# Side-chain edits in a minibinder for a Streptomyces O-methyltransferase

The target was an O-methyltransferase from an unclassified Streptomyces.

Target sequence: MSISGTDAYAKELHLPPLVERALAAARAHGFPYSCRPEQGRLLHALAGGAETLIGETGTGCGVGLAWLAEGARAGVRLVSVERDPQRARVAAEVFADRPEVEVLCGDWRRIEERGPYDLLVLDGGGTAKTEDDSPPIRPGSSPRPAAS

Starting binder: QEVDFLRLPLDRGDGRRLMIDLESIDTWERLYRFAKSSSFRRYVKNSEDYEEIIEDVRALYEEAREEEEEAQ

Predicted complex (target, then binder):
């Protein structure tokens, strides 16, 4: 059954607490395009392999970021970029008590203000990706750009 | 294009420089092949978690393939 990412959680049990918090925020904000539970479980597992820094573009209301944060090792930082200011504020509130998590508002290229990333997840906005195929981040290129 | 995101395999043991694009069919195909590998199976220590992830990735790959066929 093909349903929106946020609605895909309707029958999910035993979600990590931070994921439940982000999901509640997505529902309250009316955001239907959250990271699906199948994707989230994979991200959670992959996050456990990162030693220092995890990045995400396309924060939404924070569901994918919550999966990553729950899977990350102690001491690992997480950075996510959301272009919509209202969604960025919603997501930042979800993580207000998680100092390892930083939500940036702006163009996806802001992800380059940090780095290098051990894991980088691209879940960028469809409209911008559809009209512009410019690469987000390349191997060998430093994701540590000069200060923005 | 910048859709070739799995050049740095997880089986090096640290996940460094792994880039995934959740909107890319090529990413899901490569993730599915990687998830079936013995390296990923050893990376995910709990076998119940591994089997759940494999089924999830398979379903996501199948869905992405169907969506691409509909767009053609």
């Amino acid at each position: 059954m093909s349903i929106s990412g946020t609605d895909a959680y309707a029958k999910e049990l035993h979600l990590p607490p931070l994921v439940e918090r982000a999901l509640a925020a997505a529902r309250a904000h009316g955001f239907p395009y959250s990271c699906r539970p199948e994707q989230g479980r994979l991200l959670h597992a992959l996050a456990g392999g990162a030693e220092t820094l995890i990045g995400e573009t396309g924060t939404g209301c924070g569901v994918g970021l919550a999966w990553l944060a729950e899977g990350a090792r102690a001491g690992v930082r997480l950075v996510s970029v959301e272009r919509d200011p209202q969604r960025a504020r919603v997501a930042a509130e979800v993580f207000a008590d998680r100092p390892e998590v930083e939500v940036l508002c702006g163009d996806w290229r802001r992800i380059e203000e940090r780095g290098p990333y051990d894991l980088l997840v691209l879940d960028g906005g469809g409209t911008a990706k559809t009209e512009d195929d410019s690469p987000p981040i390349r191997p060998g290129s430093s994701p540590r750009p000069a200060a923005s | 294009q910048e859709v070739d995101f799995l050049r740095l395999p997880l089986d090096r043991g640290d996940g460094r420089r792994l880039m995934i694009d959740l909107e890319s069919i090529d990413t899901w195909e490569r993730l599915y092949r990687f998830a079936k590998s013995s390296s990923f199976r050893r990376y995910v220590k709990n076998s119940e978690d591994y089997e759940e992830i494999i089924e999830d990735v398979r379903a996501l790959y199948e869905e992405a393939r169907e969506e691409e066929e509909e767009a053609q």

All structures and binding changes described here were predicted by computation, not observed in experiments.

## 1. Design Arg16Gln

Arg16Gln left computed binding about level. The binder's loop arginine had formed a salt bridge with target Glu51, whereas neutral glutamine only grazed target Asp118. Contacts gained elsewhere in the shifted pose may have compensated. The starting design remained the parent.

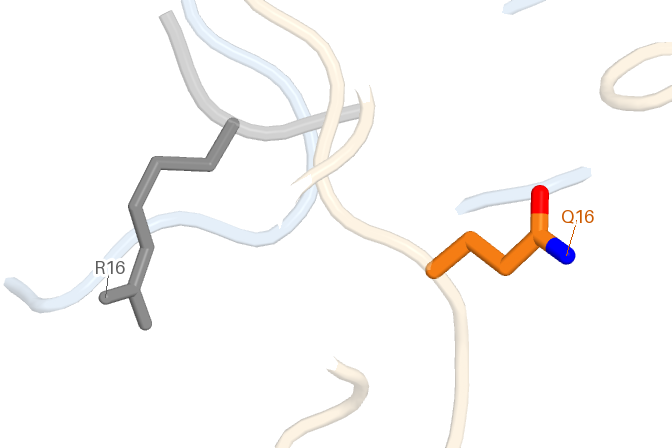
Arg16Gln, with no target residue close enough to draw; close-ups show old side chains in gray, new ones in orange and target residues in blue. Only one of the repeated predictions is pictured each time, with dashes for its possible hydrogen bonds; the text goes by what most predictions agree on, which may be fewer bonds.

## 2. Design Leu31Tyr

With Leu31Tyr, computed binding hardly moved. In the binder's second helix, tyrosine packed against target Leu42, which leucine had only brushed. However, binder Trp28 lost its hold on Leu42 and two salt bridges disappeared, suggesting an even trade. The parent stayed.

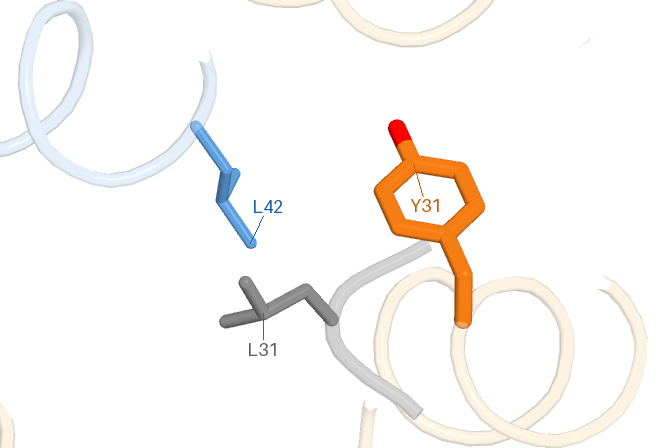
Leu31Tyr beside target Leu42.

## 3. Design Ile20Gln/Glu23Met

Computed binding went down with Ile20Gln/Glu23Met, and both edits were dropped. Binder strand residue Ile20 had packed on target Leu46 and made backbone hydrogen bonds with target Leu120 and Leu122. No reliable pose emerged. Polar glutamine may have suited this hydrophobic site poorly, outweighing any relief from removing the binder's loop Glu23 near the like-charged target Asp123.

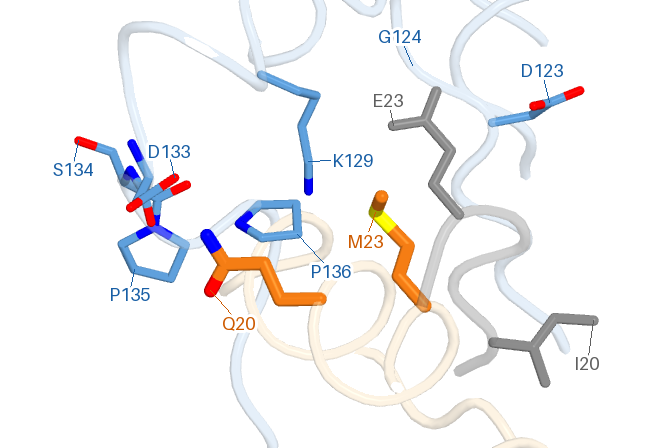
Ile20Gln/Glu23Met, with target residues including Asp123, Gly124 and Lys129.

## 4. Design Arg7His/Glu63Arg

Arg7His/Glu63Arg made little difference to computed binding and was not kept. Histidine in the binder's first helix barely reached target Glu112, where arginine had made no lasting contact. The charge reversal in the fourth helix removed a salt bridge to target Arg36, which appeared dispensable.

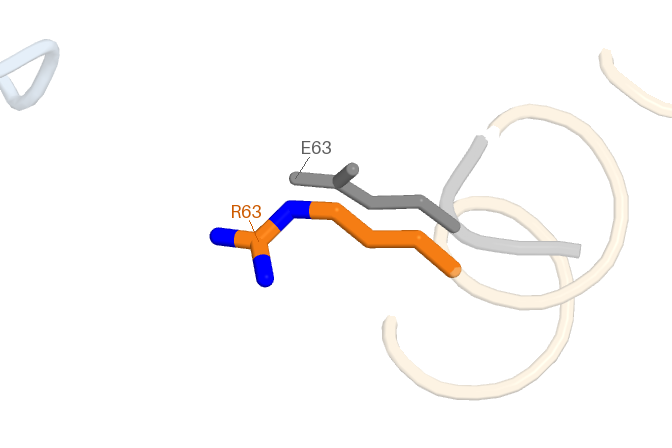
Glu63Arg, with no target residue near enough to show.

## 5. Design Leu10Val

Leu10Val sent computed binding up, and this design became the parent. Neither side chain at this loop position touched the target steadily, so direct contacts did not explain the gain. The effect was perhaps indirect: in the shifted pose, binder Arg17, Leu22 and Phe34 gained packing on target Tyr117, Leu43 and Leu46, respectively.

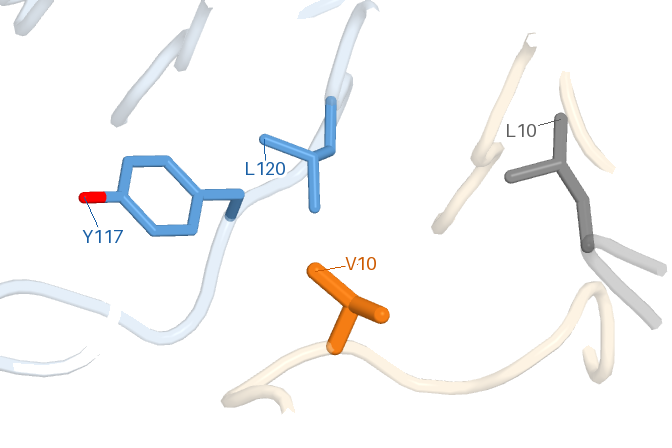
Leu10Val with target Tyr117 and Leu120.

## 6. Design Phe5Glu/Ile25Phe

Under Phe5Glu/Ile25Phe, computed binding went down, so the parent stood. Binder Phe5, in the first helix, had no steady target contact in the parent, while loop residue Ile25 packed on target Leu42. The new pose was uncertain. Either the added charge or the bulkier ring could have been responsible.

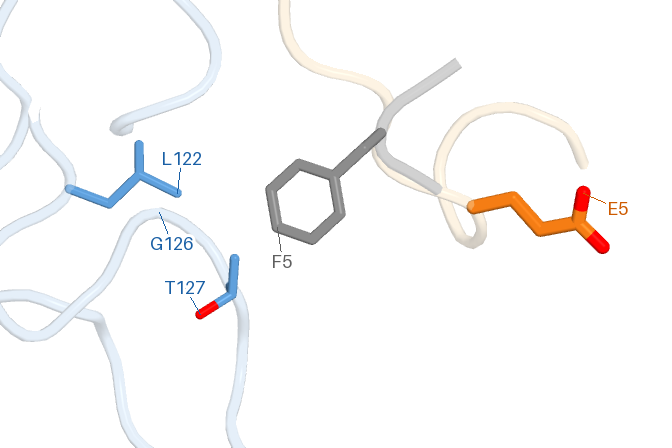
Phe5Glu with target Leu122, Gly126 and Thr127.

## 7. Design Arg16Lys/Ser47Glu

Arg16Lys/Ser47Glu brought computed binding down and was discarded. Lysine kept the positive charge but lost arginine's packing and salt bridge with target Glu51. In the binder's fourth helix, glutamate gave up serine's faint contacts with target Gly48, Gly49 and Arg73. Since Arg16Gln had earlier lost the same bridge harmlessly, that loss was an incomplete explanation.

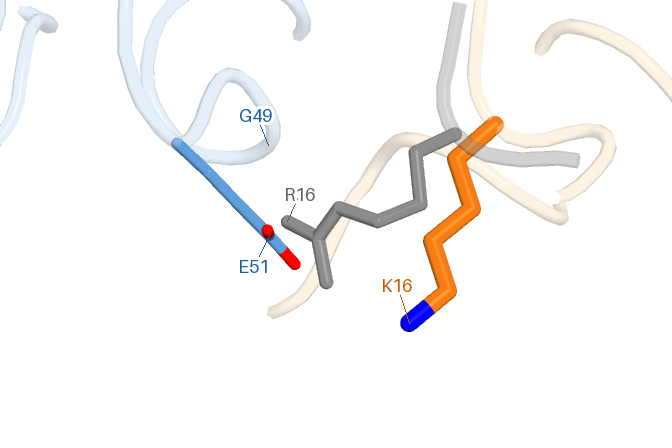
Arg16Lys with target Gly49 and Glu51.

## 8. Design Leu18Trp/Ile20Leu/Glu23Met

Computed binding went down sharply with Leu18Trp/Ile20Leu/Glu23Met, and the parent was retained. Binder Leu18 and Ile20 had hydrogen-bonded to the target backbone while packing on target Leu46, Leu119 and Val121 between them; Glu23 had only skimmed target Gly124. No dependable pose was found. The strand replacements were both hydrophobic, hinting that shape mattered too, although no edit was isolated.

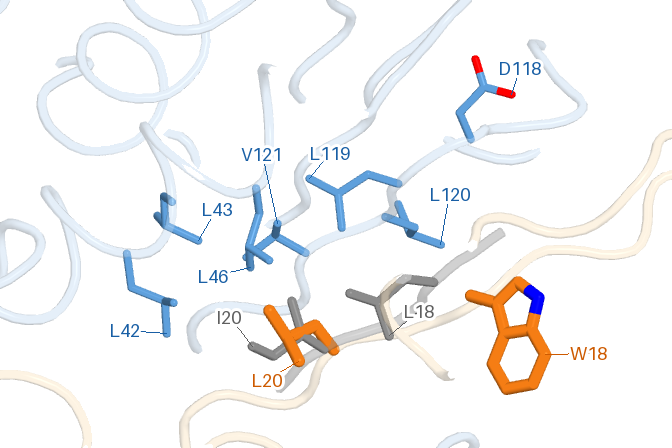
Leu18Trp and Ile20Leu among target Leu46, Leu119, Leu120 and Val121.

## 9. Design Leu18Val

Leu18Val alone drove computed binding down and was set aside. The binder's leucine had packed on target Leu46 and Leu119, with backbone hydrogen bonds to target Asp118 and Leu120. Valine generally favors strands, yet the pose became unreliable, possibly because its shorter side chain could not fill the same space.

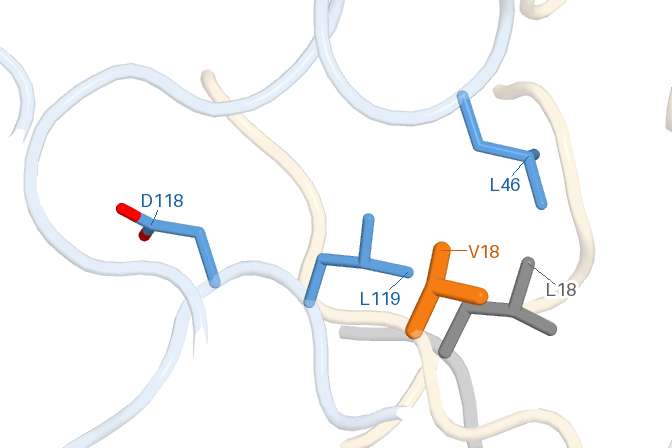
Leu18Val with target Leu46, Asp118 and Leu119.

## 10. Design Glu2Lys/Ile20Ala/Ile53Phe

For Glu2Lys/Ile20Ala/Ile53Phe, computed binding went down steeply, and nothing was carried forward. In the binder's helices, Glu2 had lacked steady contacts and Ile53 had barely met target Ala45, Gly48 and Gly49. With no trustworthy pose, the cause remained open, but alanine removed most of the strand side chain that had packed on target Val121.

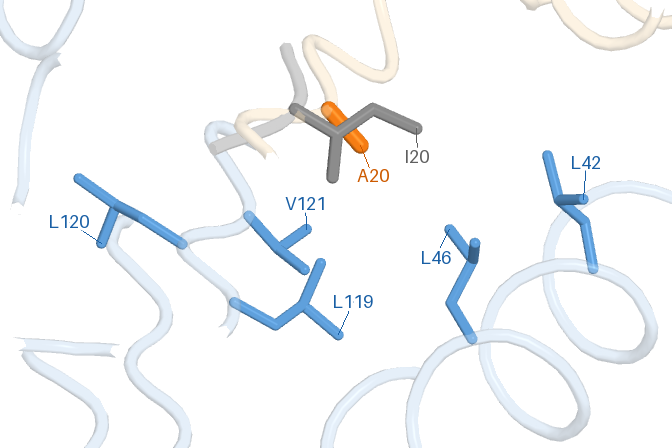
Ile20Ala with target Leu42, Leu46 and Val121.

## 11. Design Arg17Asp/Asp21His/Leu31Val

Arg17Asp/Asp21His/Leu31Val pushed computed binding down, leaving the parent in place. Binder Arg17 had lain against target Pro116, Tyr117 and Asp118; aspartate lost these contacts, perhaps repelled by Asp118. Histidine lost the strand aspartate's light contacts with target Leu122 and Thr127, and valine barely reached target Leu42. Binder Leu18 also slipped off target Leu46, so several losses may have added up.

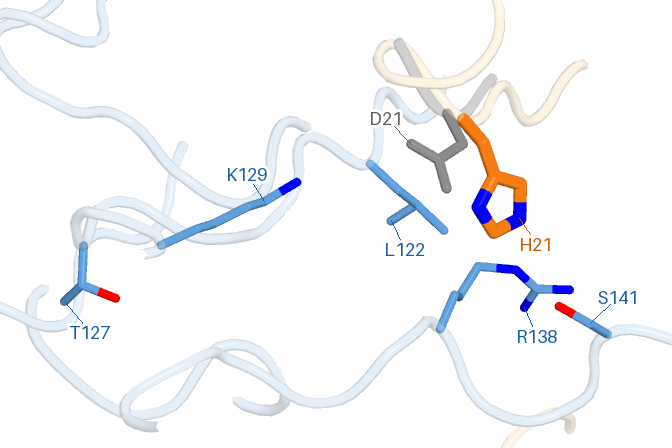
Asp21His with target Leu122, Thr127 and Lys129.

## 12. Design Leu18Lys

Computed binding went down with Leu18Lys, which was not adopted. In a different pose, lysine packed on target Asp118 and Leu119 and kept the backbone hydrogen bond to target Leu120. It lost the bond to Asp118 and the packing on target Leu46. A flexible, charged side chain seemed a poor substitute for leucine's branched hydrocarbon.

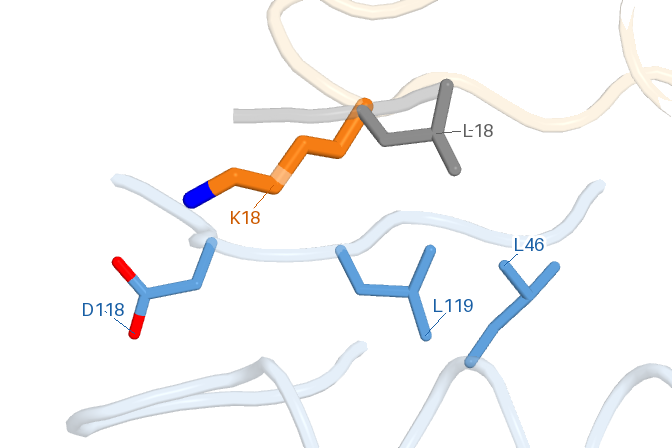
Leu18Lys with target Leu46, Asp118 and Leu119.

## 13. Design Glu2Ile/Arg17Lys/Tyr43Phe

With Glu2Ile/Arg17Lys/Tyr43Phe, computed binding went up, giving a new parent. Binder Lys17 replaced arginine's packing with a salt bridge to target Asp118. In the third helix, phenylalanine gave up tyrosine's hydrogen bonds to the target backbone but packed more widely, adding target Ala50 and Asp118 to Leu46, Gly49 and Leu119. Binder position 2 still made no steady contact. The bridge and broader packing were both plausible contributors, but could not be separated.

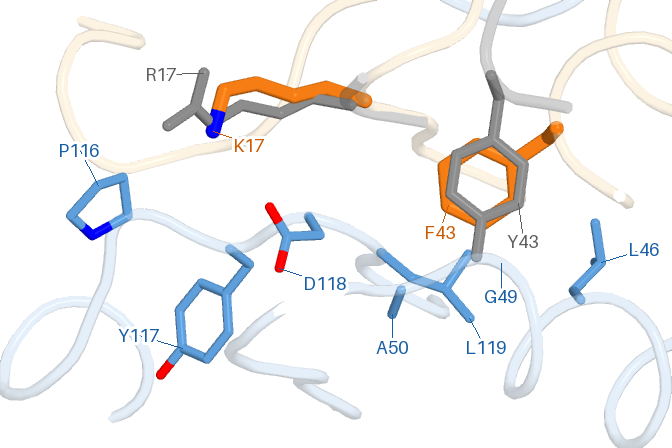
Arg17Lys and Tyr43Phe with target Leu46, Gly49, Ala50, Asp118 and Leu119.

## 14. Design Phe5Gln/Ile20Arg/Arg33Glu

Phe5Gln/Ile20Arg/Arg33Glu took computed binding far down, and the parent held. The binder's helical Phe5 and Arg33 had no steady target contacts, whereas Ile20 packed on target Leu46 and Val121. No convincing pose was obtained. A charge at that hydrophobic site was the likeliest cause, although the other edits might have disturbed the binder's fold.

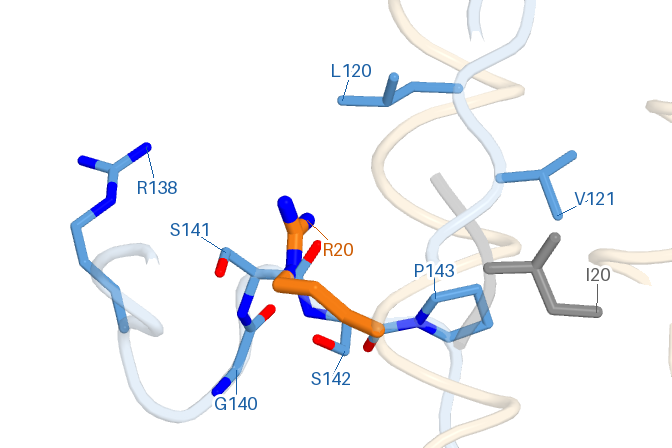
Ile20Arg with target residues including Leu120, Val121 and Arg138.

## 15. Design Asp49Glu

Computed binding went up with Asp49Glu, which passed into the parent. The aspartate in the binder's fourth helix had made no stable target contact. Glutamate hydrogen-bonded to target His44 and the backbone of target Ala45, and packed on Ala45. One extra methylene apparently supplied the reach, outweighing binder Leu31's lost packing on target Gln39 and Leu42.

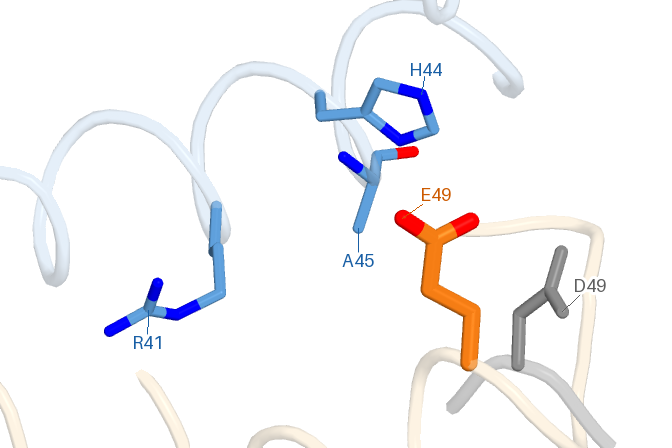
Asp49Glu with target Arg41, His44 and Ala45.

## 16. Design Glu23Gly/Asp56Glu

Glu23Gly/Asp56Glu moved computed binding up, and both edits were kept. Glycine gave up only a faint loop contact with target Gly124. In the binder's fourth helix, Asp56 had no steady partner in the parent, but the longer glutamate formed a salt bridge with target Arg41 and packed on target Glu38, despite their like charges. Binder Ile53 also settled against Arg41. These contacts may explain the gain, though glycine's share was unknown.

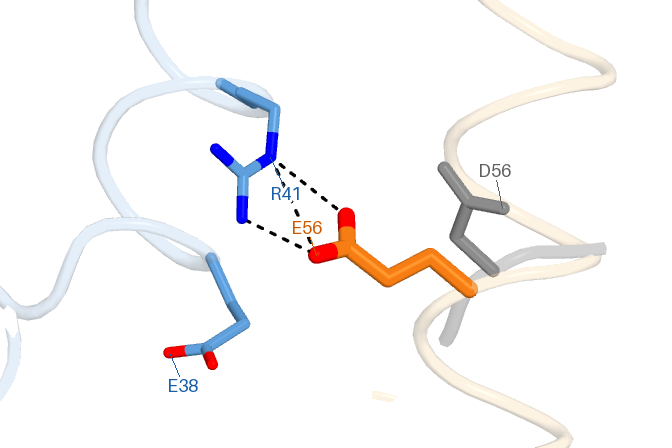
Asp56Glu with target Glu38 and Arg41.

## The final design and the target's preferences

The best design combined Glu2Ile, Leu10Val, Arg17Lys, Glu23Gly, Tyr43Phe, Asp49Glu and Asp56Glu. Its computed binding was far above that of the start, with a confidently predicted interface.

Final binder: QIVDFLRLPVDRGDGRKLMIDLGSIDTWERLYRFAKSSSFRRFVKNSEEYEEIIEEVRALYEEAREEEEEAQ

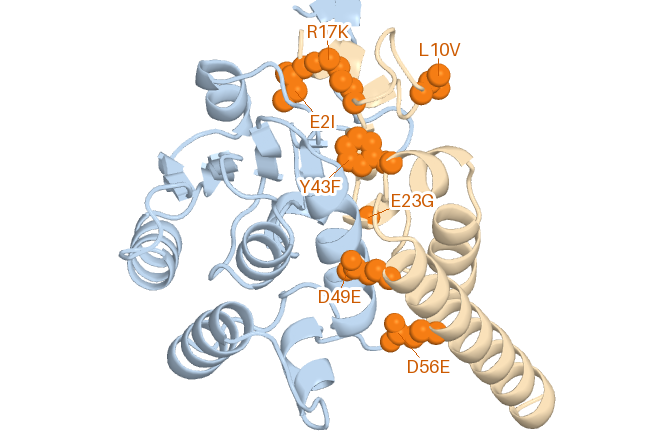
The final complex, with the target in pale blue, the binder in pale orange and side chains that differ from the start as orange spheres.

The predictions favored a binder strand paired with the target backbone at Asp118, Leu120 and Leu122, with binder Leu18, Ile20 and Leu22 presenting branched hydrophobic side chains to target Leu43, Leu46, Leu119 and Val121. Aromatic rings at binder positions 34, 40 and 43 covered target Leu42, Leu46 and the neighboring surface. Along the fourth helix, glutamates at binder positions 49 and 56 reached target His44 and Arg41 where the aspartates they replaced had fallen short. Valine was preferred to leucine at binder position 10, for reasons that remained unclear.

The predictions argued most consistently against disturbing the binder's strand. Leu18 tolerated neither a shorter side chain nor a charged one, and computed binding went down in every design that replaced Ile20, although always alongside other edits.